# Nanobody mutations against a SoFic-like C-terminal domain

The surface this nanobody covers is built from helices, with alanine, valine and leucine side chains lying among charged and polar ones. It belongs to an adenylyltransferase SoFic-like C-terminal domain-containing protein from Alphaproteobacteria. All structures and binding effects here are model predictions, so experiments could tell a different story.

Target sequence: MNAGEASVATEARGVAQTAKDTLALIEGMRVLMADYKQRIRADHPKGYSQDLLNELFRHPYTRIKYVEQELGVSRPTATKYLDTLAAAGFLDKQRIGRNNYYMNQRLVALFVDGAA

Starting nanobody (VHH): EVQLVESGGGVVQPGGSLRLSCAASGFSFRYHVMYWYRQAAGIERELIASILGEKFPYYVKSVKGRFTISRDNSENTMYLQMNSLRAEDTGLYYCAKYRLDDGDPSFDNLDNAYYWGQGTLVTVSS

A model of the two together, with the target as the first chain:
């Protein structure tokens, strides 16, 4: 895991809280995943699949190679899927070091801000 | 248990402004994406905006730049500031949150996918 991936993973783990807050956080994550499913299926049906949705929520970030691996699609197809979602505001494409990452910034916010 | 109560609707002229509120109770408000929908006569409810936390709004194209969604997690309240109102903005405005169950939430029927408030009526010079 490179430094950028380690930093994101550490941030996500560092916001774990009490059992009550943990249950509420899990409910929030389920709601967010449902929100993405609804909006992506409605607005971007050609790229939508349950596998893509699952990959977006596996970690607070994803990469083109992870989408290639998890969905079994070509690199151009994976790039198109992720860039489409970034342009639509579901992901934030960021450069961390030499690599481009697609951040699920709303998922990060649940862990970091507690939706502050 | 889940209760959503909208307020702030009224009659305004085109170009006018209104501020809607949604008071929420019965769930962990701060962790949930909250939604504003509207319904004009004779059509289905349509999503207009959503917000995660206090920093991640989303707007459909028809309202972007004119409406501002916000929330105050300490007061369990969501807001919709509506500016530059047009006749086509007339309708019932609802706040909503997803229903959670043991399975995957269904999005095929909006009435069953969400908890809804009672709605607040916005009329733009009609």
């Amino acid at each position: 895991m490179n430094a950028g991936e380690a930093s994101v993973a550490t941030e996500a783990r560092g916001v774990a809280q009490t059992a009550k807050d943990t249950l509420a956080l899990i409910e929030g994550m389920r709601v967010l995943m449902a929100d993405y499913k609804q909006r992506i299926r409605a607005d971007h049906p050609k790229g939508y699949s349950q596998d893509l949705l699952n990959e977006l929520f596996r970690h607070p970030y994803t990469r083109i190679k992870y989408v290639e691996q998890e969905l079994g699609v070509s690199r151009p197809t994976a790039t198109k899927y992720l860039d489409t979602l970034a342009a639509a505001g579901f992901l934030d494409k960021q450069r961390i070091g030499r690599n481009n990452y697609y951040m699920n910034q709303r998922l990060v916010a649940l862990f970091v801000d507690g939706a502050a | 248990e889940v209760q959503l109560v909208e307020s702030g609707g009224g009659v305004v002229q085109p170009g006018g402004s209104l501020r809607l509120s949604c008071a929420a109770s019965g769930f962990s408000f701060r962790y949930h994406v909250m939604y504003w929908y509207r319904q004009a006569a004779g059509i289905e409810r349509e999503l207009i905006a959503s917000i995660l936390g206090e920093k991640f709004p989303y707007y459909v194209k028809s309202v972007k730049g004119r409406f501002t969604i916000s929330r105050d997690n300490s007061e369990n309240t969501m807001y919709l500031q509506m500016n530059s109102l047009r006749a086509e903005d007339t309708g019932l405005y609802y706040c909503a949150k997803y229903r959670l169950d043991d399975g995957d939430p269904s999005f095929d029927n909006l009435d069953n996918a969400y908890y809804w408030g009672q709605g607040t009526l916005v009329t733009v010079s009609s």

Numbering runs sequentially along each chain and follows no antibody scheme. Of the nanobody's binding loops, CDR1 lies around target A24 to L32 and reaches G114, CDR2 covers the area of Q105 to L110, and CDR3 follows the helix from E27 to Q38. Each design below is made from, and compared with, the best design so far.

1. What does F56H do in CDR2? Result: predicted binding is weaker. In the starting design, binder F56 rests against target Q105, R106 and A109, while the histidine variant has no reliably modelled position on the target. Histidine keeps a flat ring but is smaller and more polar, which probably makes it a poorer partner for alanine and the carbon stems of glutamine and arginine. F56 stays.

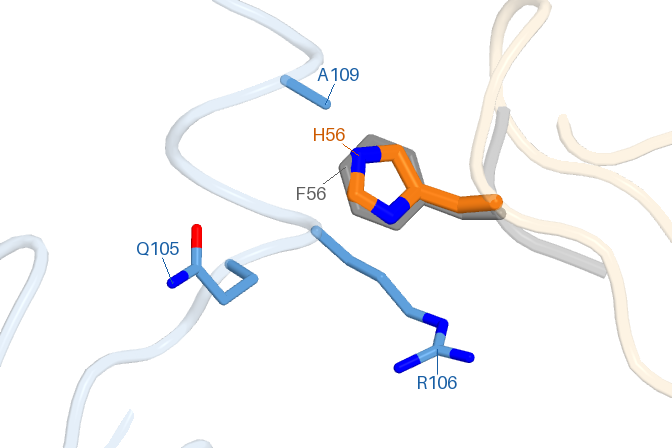
F56H, with the old side chain in gray, the new one in orange, and target Q105, R106 and A109 in blue. Throughout, dashed lines are the polar contacts of just the one model drawn; a bond that most other predictions lack is treated as absent in the text.

2. How does Y58F, also in CDR2, fare? Result: it ranks worse, and tyrosine is kept. Binder Y58 lies against target R39. Phenylalanine lacks only the hydroxyl, yet the modelled complex becomes uncertain. The hydroxyl may suit the polar surroundings of the arginine, but it shows no hydrogen bond to the target, so the contacts leave the loss unexplained.

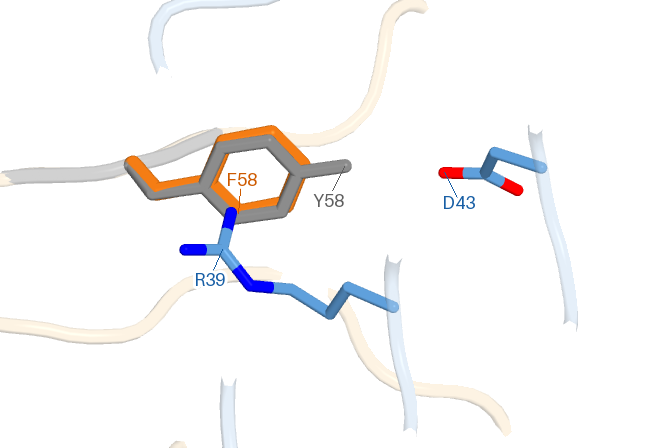
Y58F laid onto the earlier design's pose, beside target R39 and D43.

3. What happens with H32Q in CDR1? Result: the mutation is predicted to strengthen binding. Binder H32 touches target E27 and V31, whereas Q32 forms a hydrogen bond to E27. A flexible amide may meet that carboxylate more easily than a rigid ring can. The gain comes despite losses in CDR3, where binder Y98 gives up its contact with target D35 and its hydrogen bond to Q38, and binder P105 leaves target A34. This becomes the best design so far.

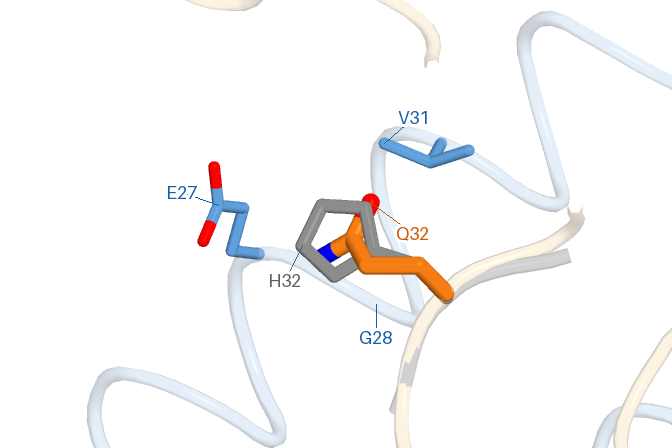
H32Q with target E27, G28 and V31.

4. What is the effect of Y98I in CDR3? Result: predicted binding is stronger. Binder Y98 now touches target V31 and A34, and isoleucine keeps both while adding D35. A compact, branched hydrocarbon plausibly fits this helix face better than a large ring. Elsewhere, binder P105 returns to target A34, and binder R30 loses its hydrogen bond to the backbone of target G114. Y98I is carried forward alongside H32Q.

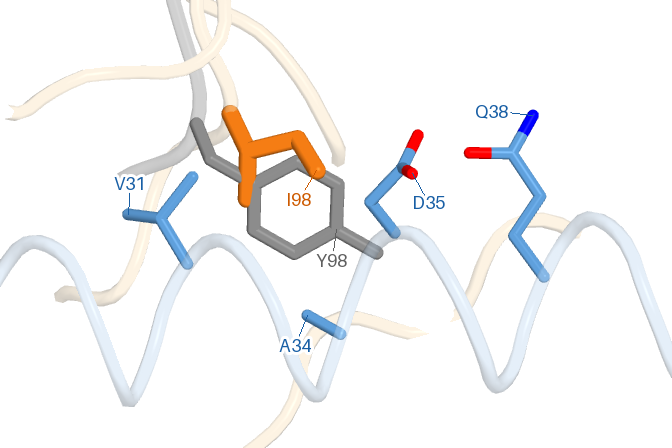
Y98I with target V31, A34, D35 and Q38.

5. How does the design respond to F56Q in CDR2? Result: it ranks far worse. Where phenylalanine spans target Q105, R106 and A109, glutamine touches only A109. The narrow, polar side chain seems unable to replace the broad nonpolar face of the ring, and the mutation is dropped.

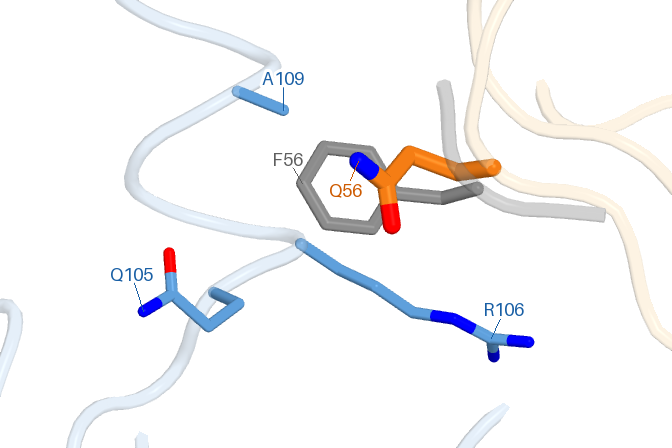
F56Q with target Q105, R106 and A109.

6. What do Q32R in CDR1 and K55V in CDR2 do together? Result: predicted binding is much weaker, and neither is kept. In the best design so far, binder Q32 sits against target V31, and binder K55 only grazes target D113. The double mutant cannot be placed with confidence. Arginine might be too long for its site, or removing lysine might cost an attraction to D113, but the two effects cannot be separated.

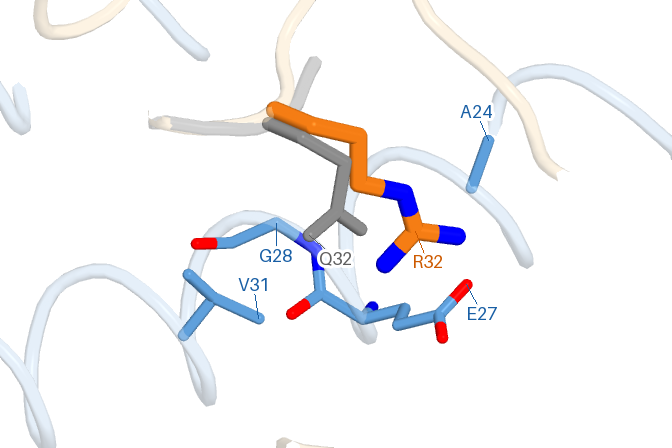
Q32R laid onto the earlier design's pose, near target A24, E27, G28 and V31.

7. Where does L100G in CDR3 rank? Result: far worse than the best design so far. Binder L100 leans on target R30 and V31, and with glycine no dependable binding arrangement emerges. Removing the side chain likely uncovers the nonpolar V31 and also makes the loop more flexible. Leucine remains.

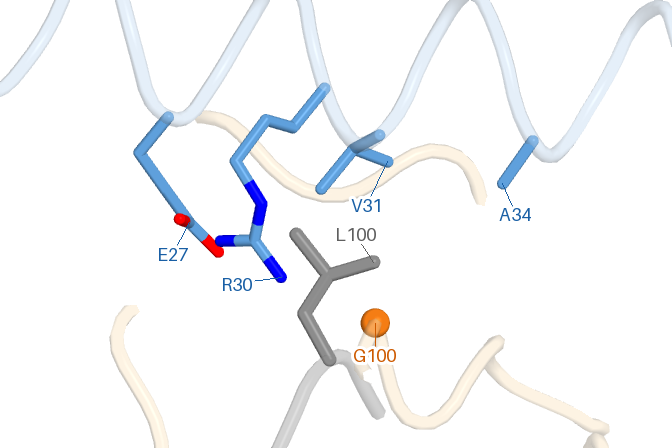
L100G with target E27, R30, V31 and A34.

8. What follows from V33W in CDR1? Result: it is predicted to weaken binding greatly. Binder V33 nestles against target V31 and L32, a match of branched hydrocarbons. Tryptophan is also hydrophobic but far bulkier, and the variant yields no trustworthy complex. Crowding against the helix is a reasonable guess. Valine is retained.

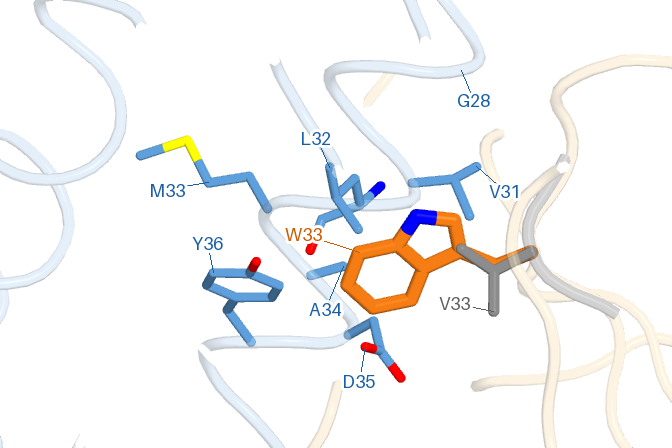
V33W laid onto the earlier design's pose, with target G28 and V31 through Y36.

9. What does I98W do in CDR3? Result: predicted binding is far weaker, so isoleucine stays. Binder I98 covers target V31, A34 and D35, while the placement of the tryptophan variant is uncertain. With tyrosine also ranking below isoleucine, the site appears to prefer a compact aliphatic side chain to a large aromatic one.

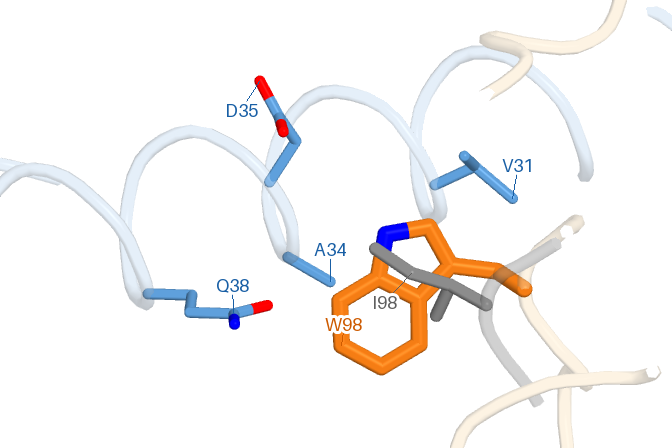
I98W with target V31, A34, D35 and Q38.

10. How does F56E in CDR2 compare? Result: the design ranks much worse and is set aside. The ring's contacts with target Q105, R106 and A109 give way to a poorly defined complex. Glutamate could in principle pair with R106, but the histidine, glutamine and glutamate results together suggest that nonpolar coverage matters more here than polar or charge pairing.

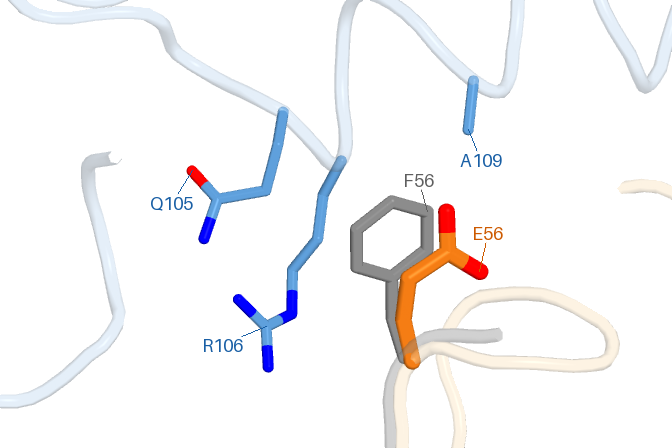
F56E laid onto the earlier design's pose, beside target Q105, R106 and A109.

11. What comes of pairing Y58A in CDR2 with F107H in CDR3? Result: the pair is predicted to weaken binding sharply. Beforehand, binder Y58 meets target R39, and binder F107 meets target A34 and Q38. Afterwards, the nanobody has no convincing position. Removing one ring and making the other more polar probably reduces packing, though the share of each is unknown. Both mutations are dropped.

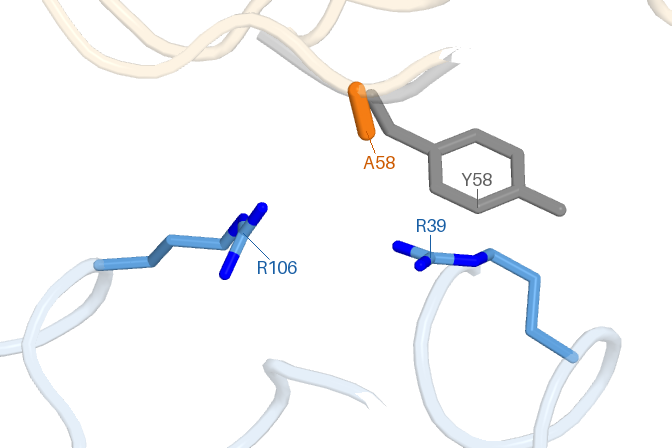
Y58A laid onto the earlier design's pose, with target R39 and R106.

12. What is the effect of Y31F in CDR1? Result: predicted binding is essentially unchanged. Binder Y31 contacts target A24, L25 and G114, and phenylalanine keeps these while also reaching L110. The hydroxyl seems dispensable on this nonpolar patch, although the added contact brings no clear benefit. The best design so far keeps Y31.

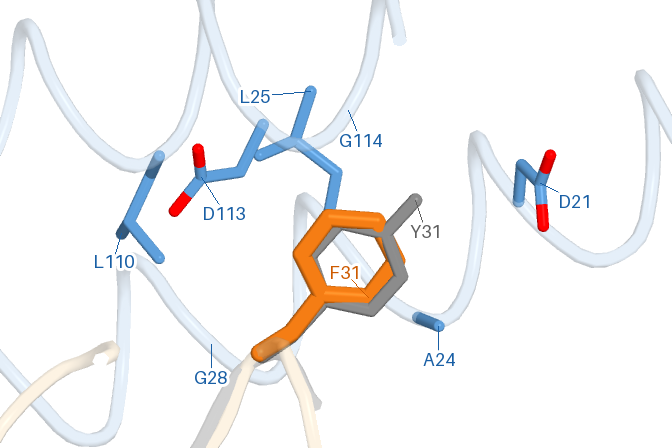
Y31F with target residues including A24, L25, L110 and G114.

13. How does L100W in CDR3 fare? Result: it ranks far worse and is not kept. Leucine fits against target R30 and V31, but the tryptophan variant cannot be reliably positioned. Since glycine also does badly, this site probably needs an intermediate size, enough to cover V31 without pushing the loop away from the helix.

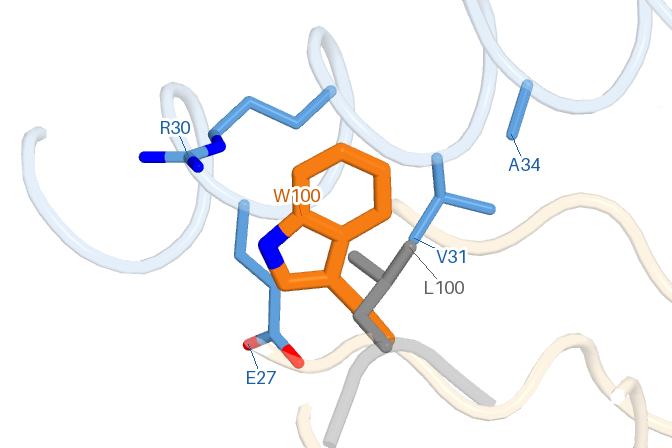
L100W with target E27, R30, V31 and A34.

14. What happens when V33K in CDR1 joins L52Q in CDR2? Result: predicted binding is much weaker. Binder V33 touches target V31 and L32, and binder L52 touches target L32, R106 and L110. The variant gives no credible bound structure. Putting a charge and an amide against this largely hydrophobic patch is likely costly, though either mutation could be mainly responsible. Neither goes forward.

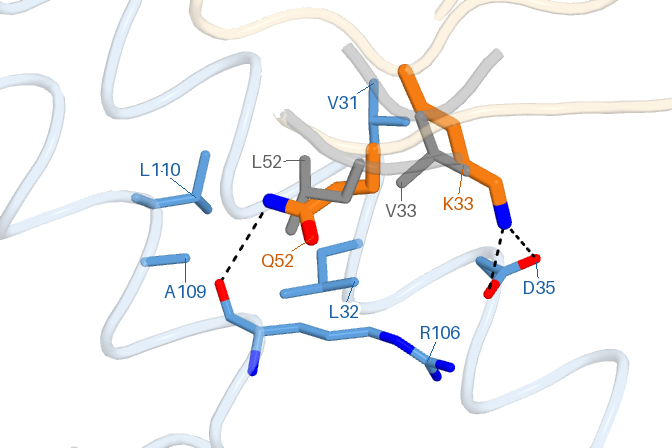
V33K and L52Q with target V31, L32, D35, R106, A109 and L110.

15. What does V33Y do in CDR1? Result: the design ranks far worse, and valine stays. Tyrosine keeps valine's contact with target L32, loses V31, and reaches D35 and R106, forming a hydrogen bond to the latter. Meanwhile, binder Y58 comes off target R39. The larger side chain may disturb the surrounding fit, at a cost that a new hydrogen bond does not repay.

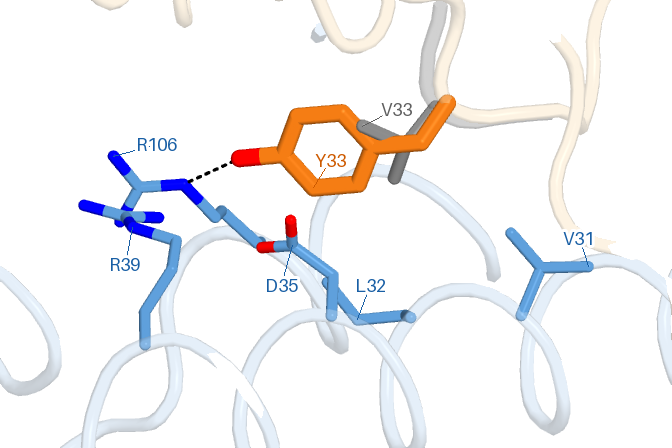
V33Y with target V31, L32, D35, R39 and R106.

16. How do V33M in CDR1 and F107N in CDR3 fare together? Result: they are predicted to weaken binding greatly and are discarded. Binder V33 normally meets target V31 and L32, and binder F107 meets target A34 and Q38, but this variant's contacts are too uncertain to read. Methionine may be too long, in line with the other larger replacements for V33, or asparagine may cover too little of the helix. This design cannot tell them apart.

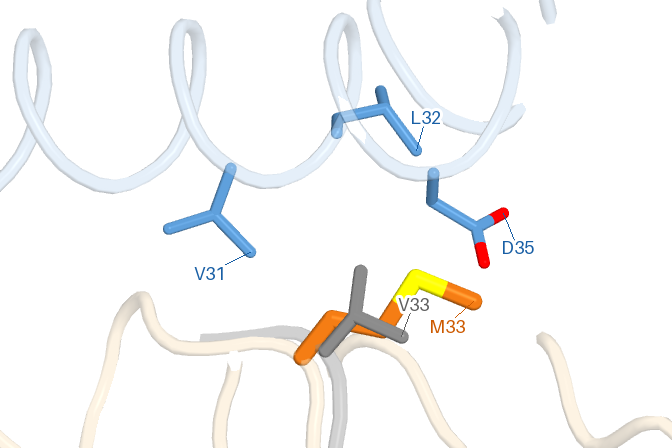
V33M with target V31, L32 and D35.

17. What follows from P57W in CDR2? Result: predicted binding is weaker, so proline remains. Both side chains merely brush target R106, and binder R30 even gains a hydrogen bond to the backbone of target D113. The contacts do not account for the decline. One possibility is that proline's rigidity helps hold the neighbouring binder F56 in place.

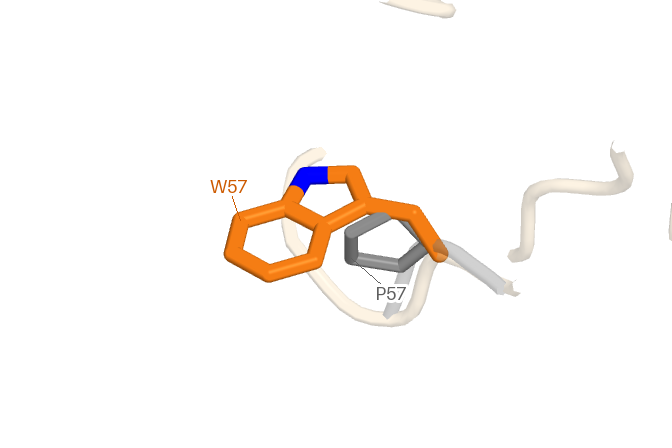
P57W, with no target residue close enough to be drawn.

18. What do Y31L in CDR1 and G53S in CDR2 do together? Result: the design ranks better, and both mutations are kept. Binder L31 retains tyrosine's contacts with target A24, L25 and G114 and adds L110 and D113, while position 53 has no consistent target contact before or after. Binder R30 gains a hydrogen bond to the backbone of target D113. Binder L100 gains contact with target E27 and bonds through its own backbone to target R30, while binder L52 loses target L32. Leucine may settle more snugly into the nonpolar patch, but serine could be reshaping CDR2, so neither earns sole credit.

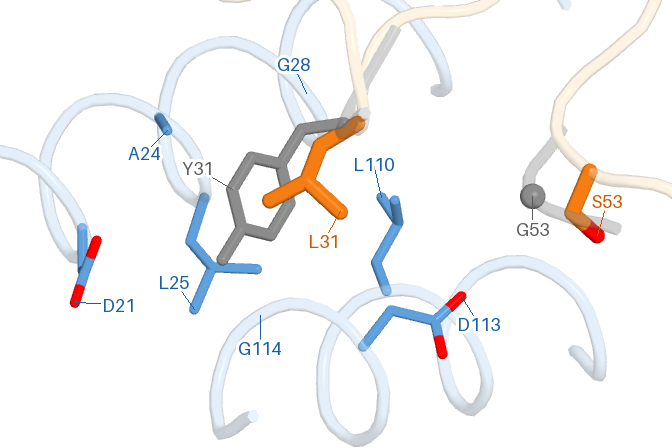
Y31L and G53S with target residues including A24, L25, L110, D113 and G114.

The best design overall is design 18, which carries Y31L, H32Q, G53S and Y98I. It ranks far better than the starting nanobody, and its interface is predicted with confidence.

Final sequence: EVQLVESGGGVVQPGGSLRLSCAASGFSFRLQVMYWYRQAAGIERELIASILSEKFPYYVKSVKGRFTISRDNSENTMYLQMNSLRAEDTGLYYCAKIRLDDGDPSFDNLDNAYYWGQGTLVTVSS

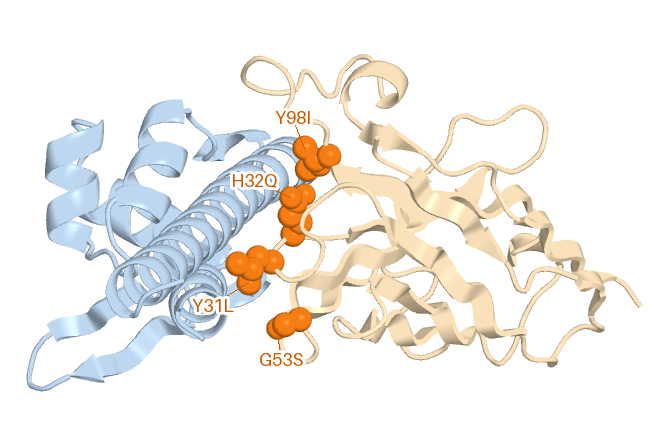
The whole final complex, with the target in pale blue, the binder in pale orange, and the side chains that differ from the start as orange spheres.

So what does this target want from a binder? The predictions favor small to medium aliphatic side chains over its nonpolar surface: binder L31 on target A24, L25 and L110, and binder V33, I98 and L100 gathered around target V31. Binder L52 extends this coverage to target R106 and L110, although the evidence for both L31 and L52 comes from paired mutations.

Around that core, they favor aromatic rings against the target's long polar side chains: binder F56 on target Q105 and R106 as well as A109, binder Y58, with its hydroxyl, on target R39, and, less certainly, binder F107 on target A34 and Q38. Glutamine at binder position 32 offers an amide to target E27. Binder Y35 forms a hydrogen bond to target D35, and binder Y37 and Y114 to target Q38, though no design tests these.

The predictions argue against large rings at binder positions 33, 98 and 100, glycine at 100, polar or charged replacements for F56, and tryptophan in place of P57. Across this surface, they favor side chains of the right size and shape over extra bulk, even when that bulk brings a new hydrogen bond.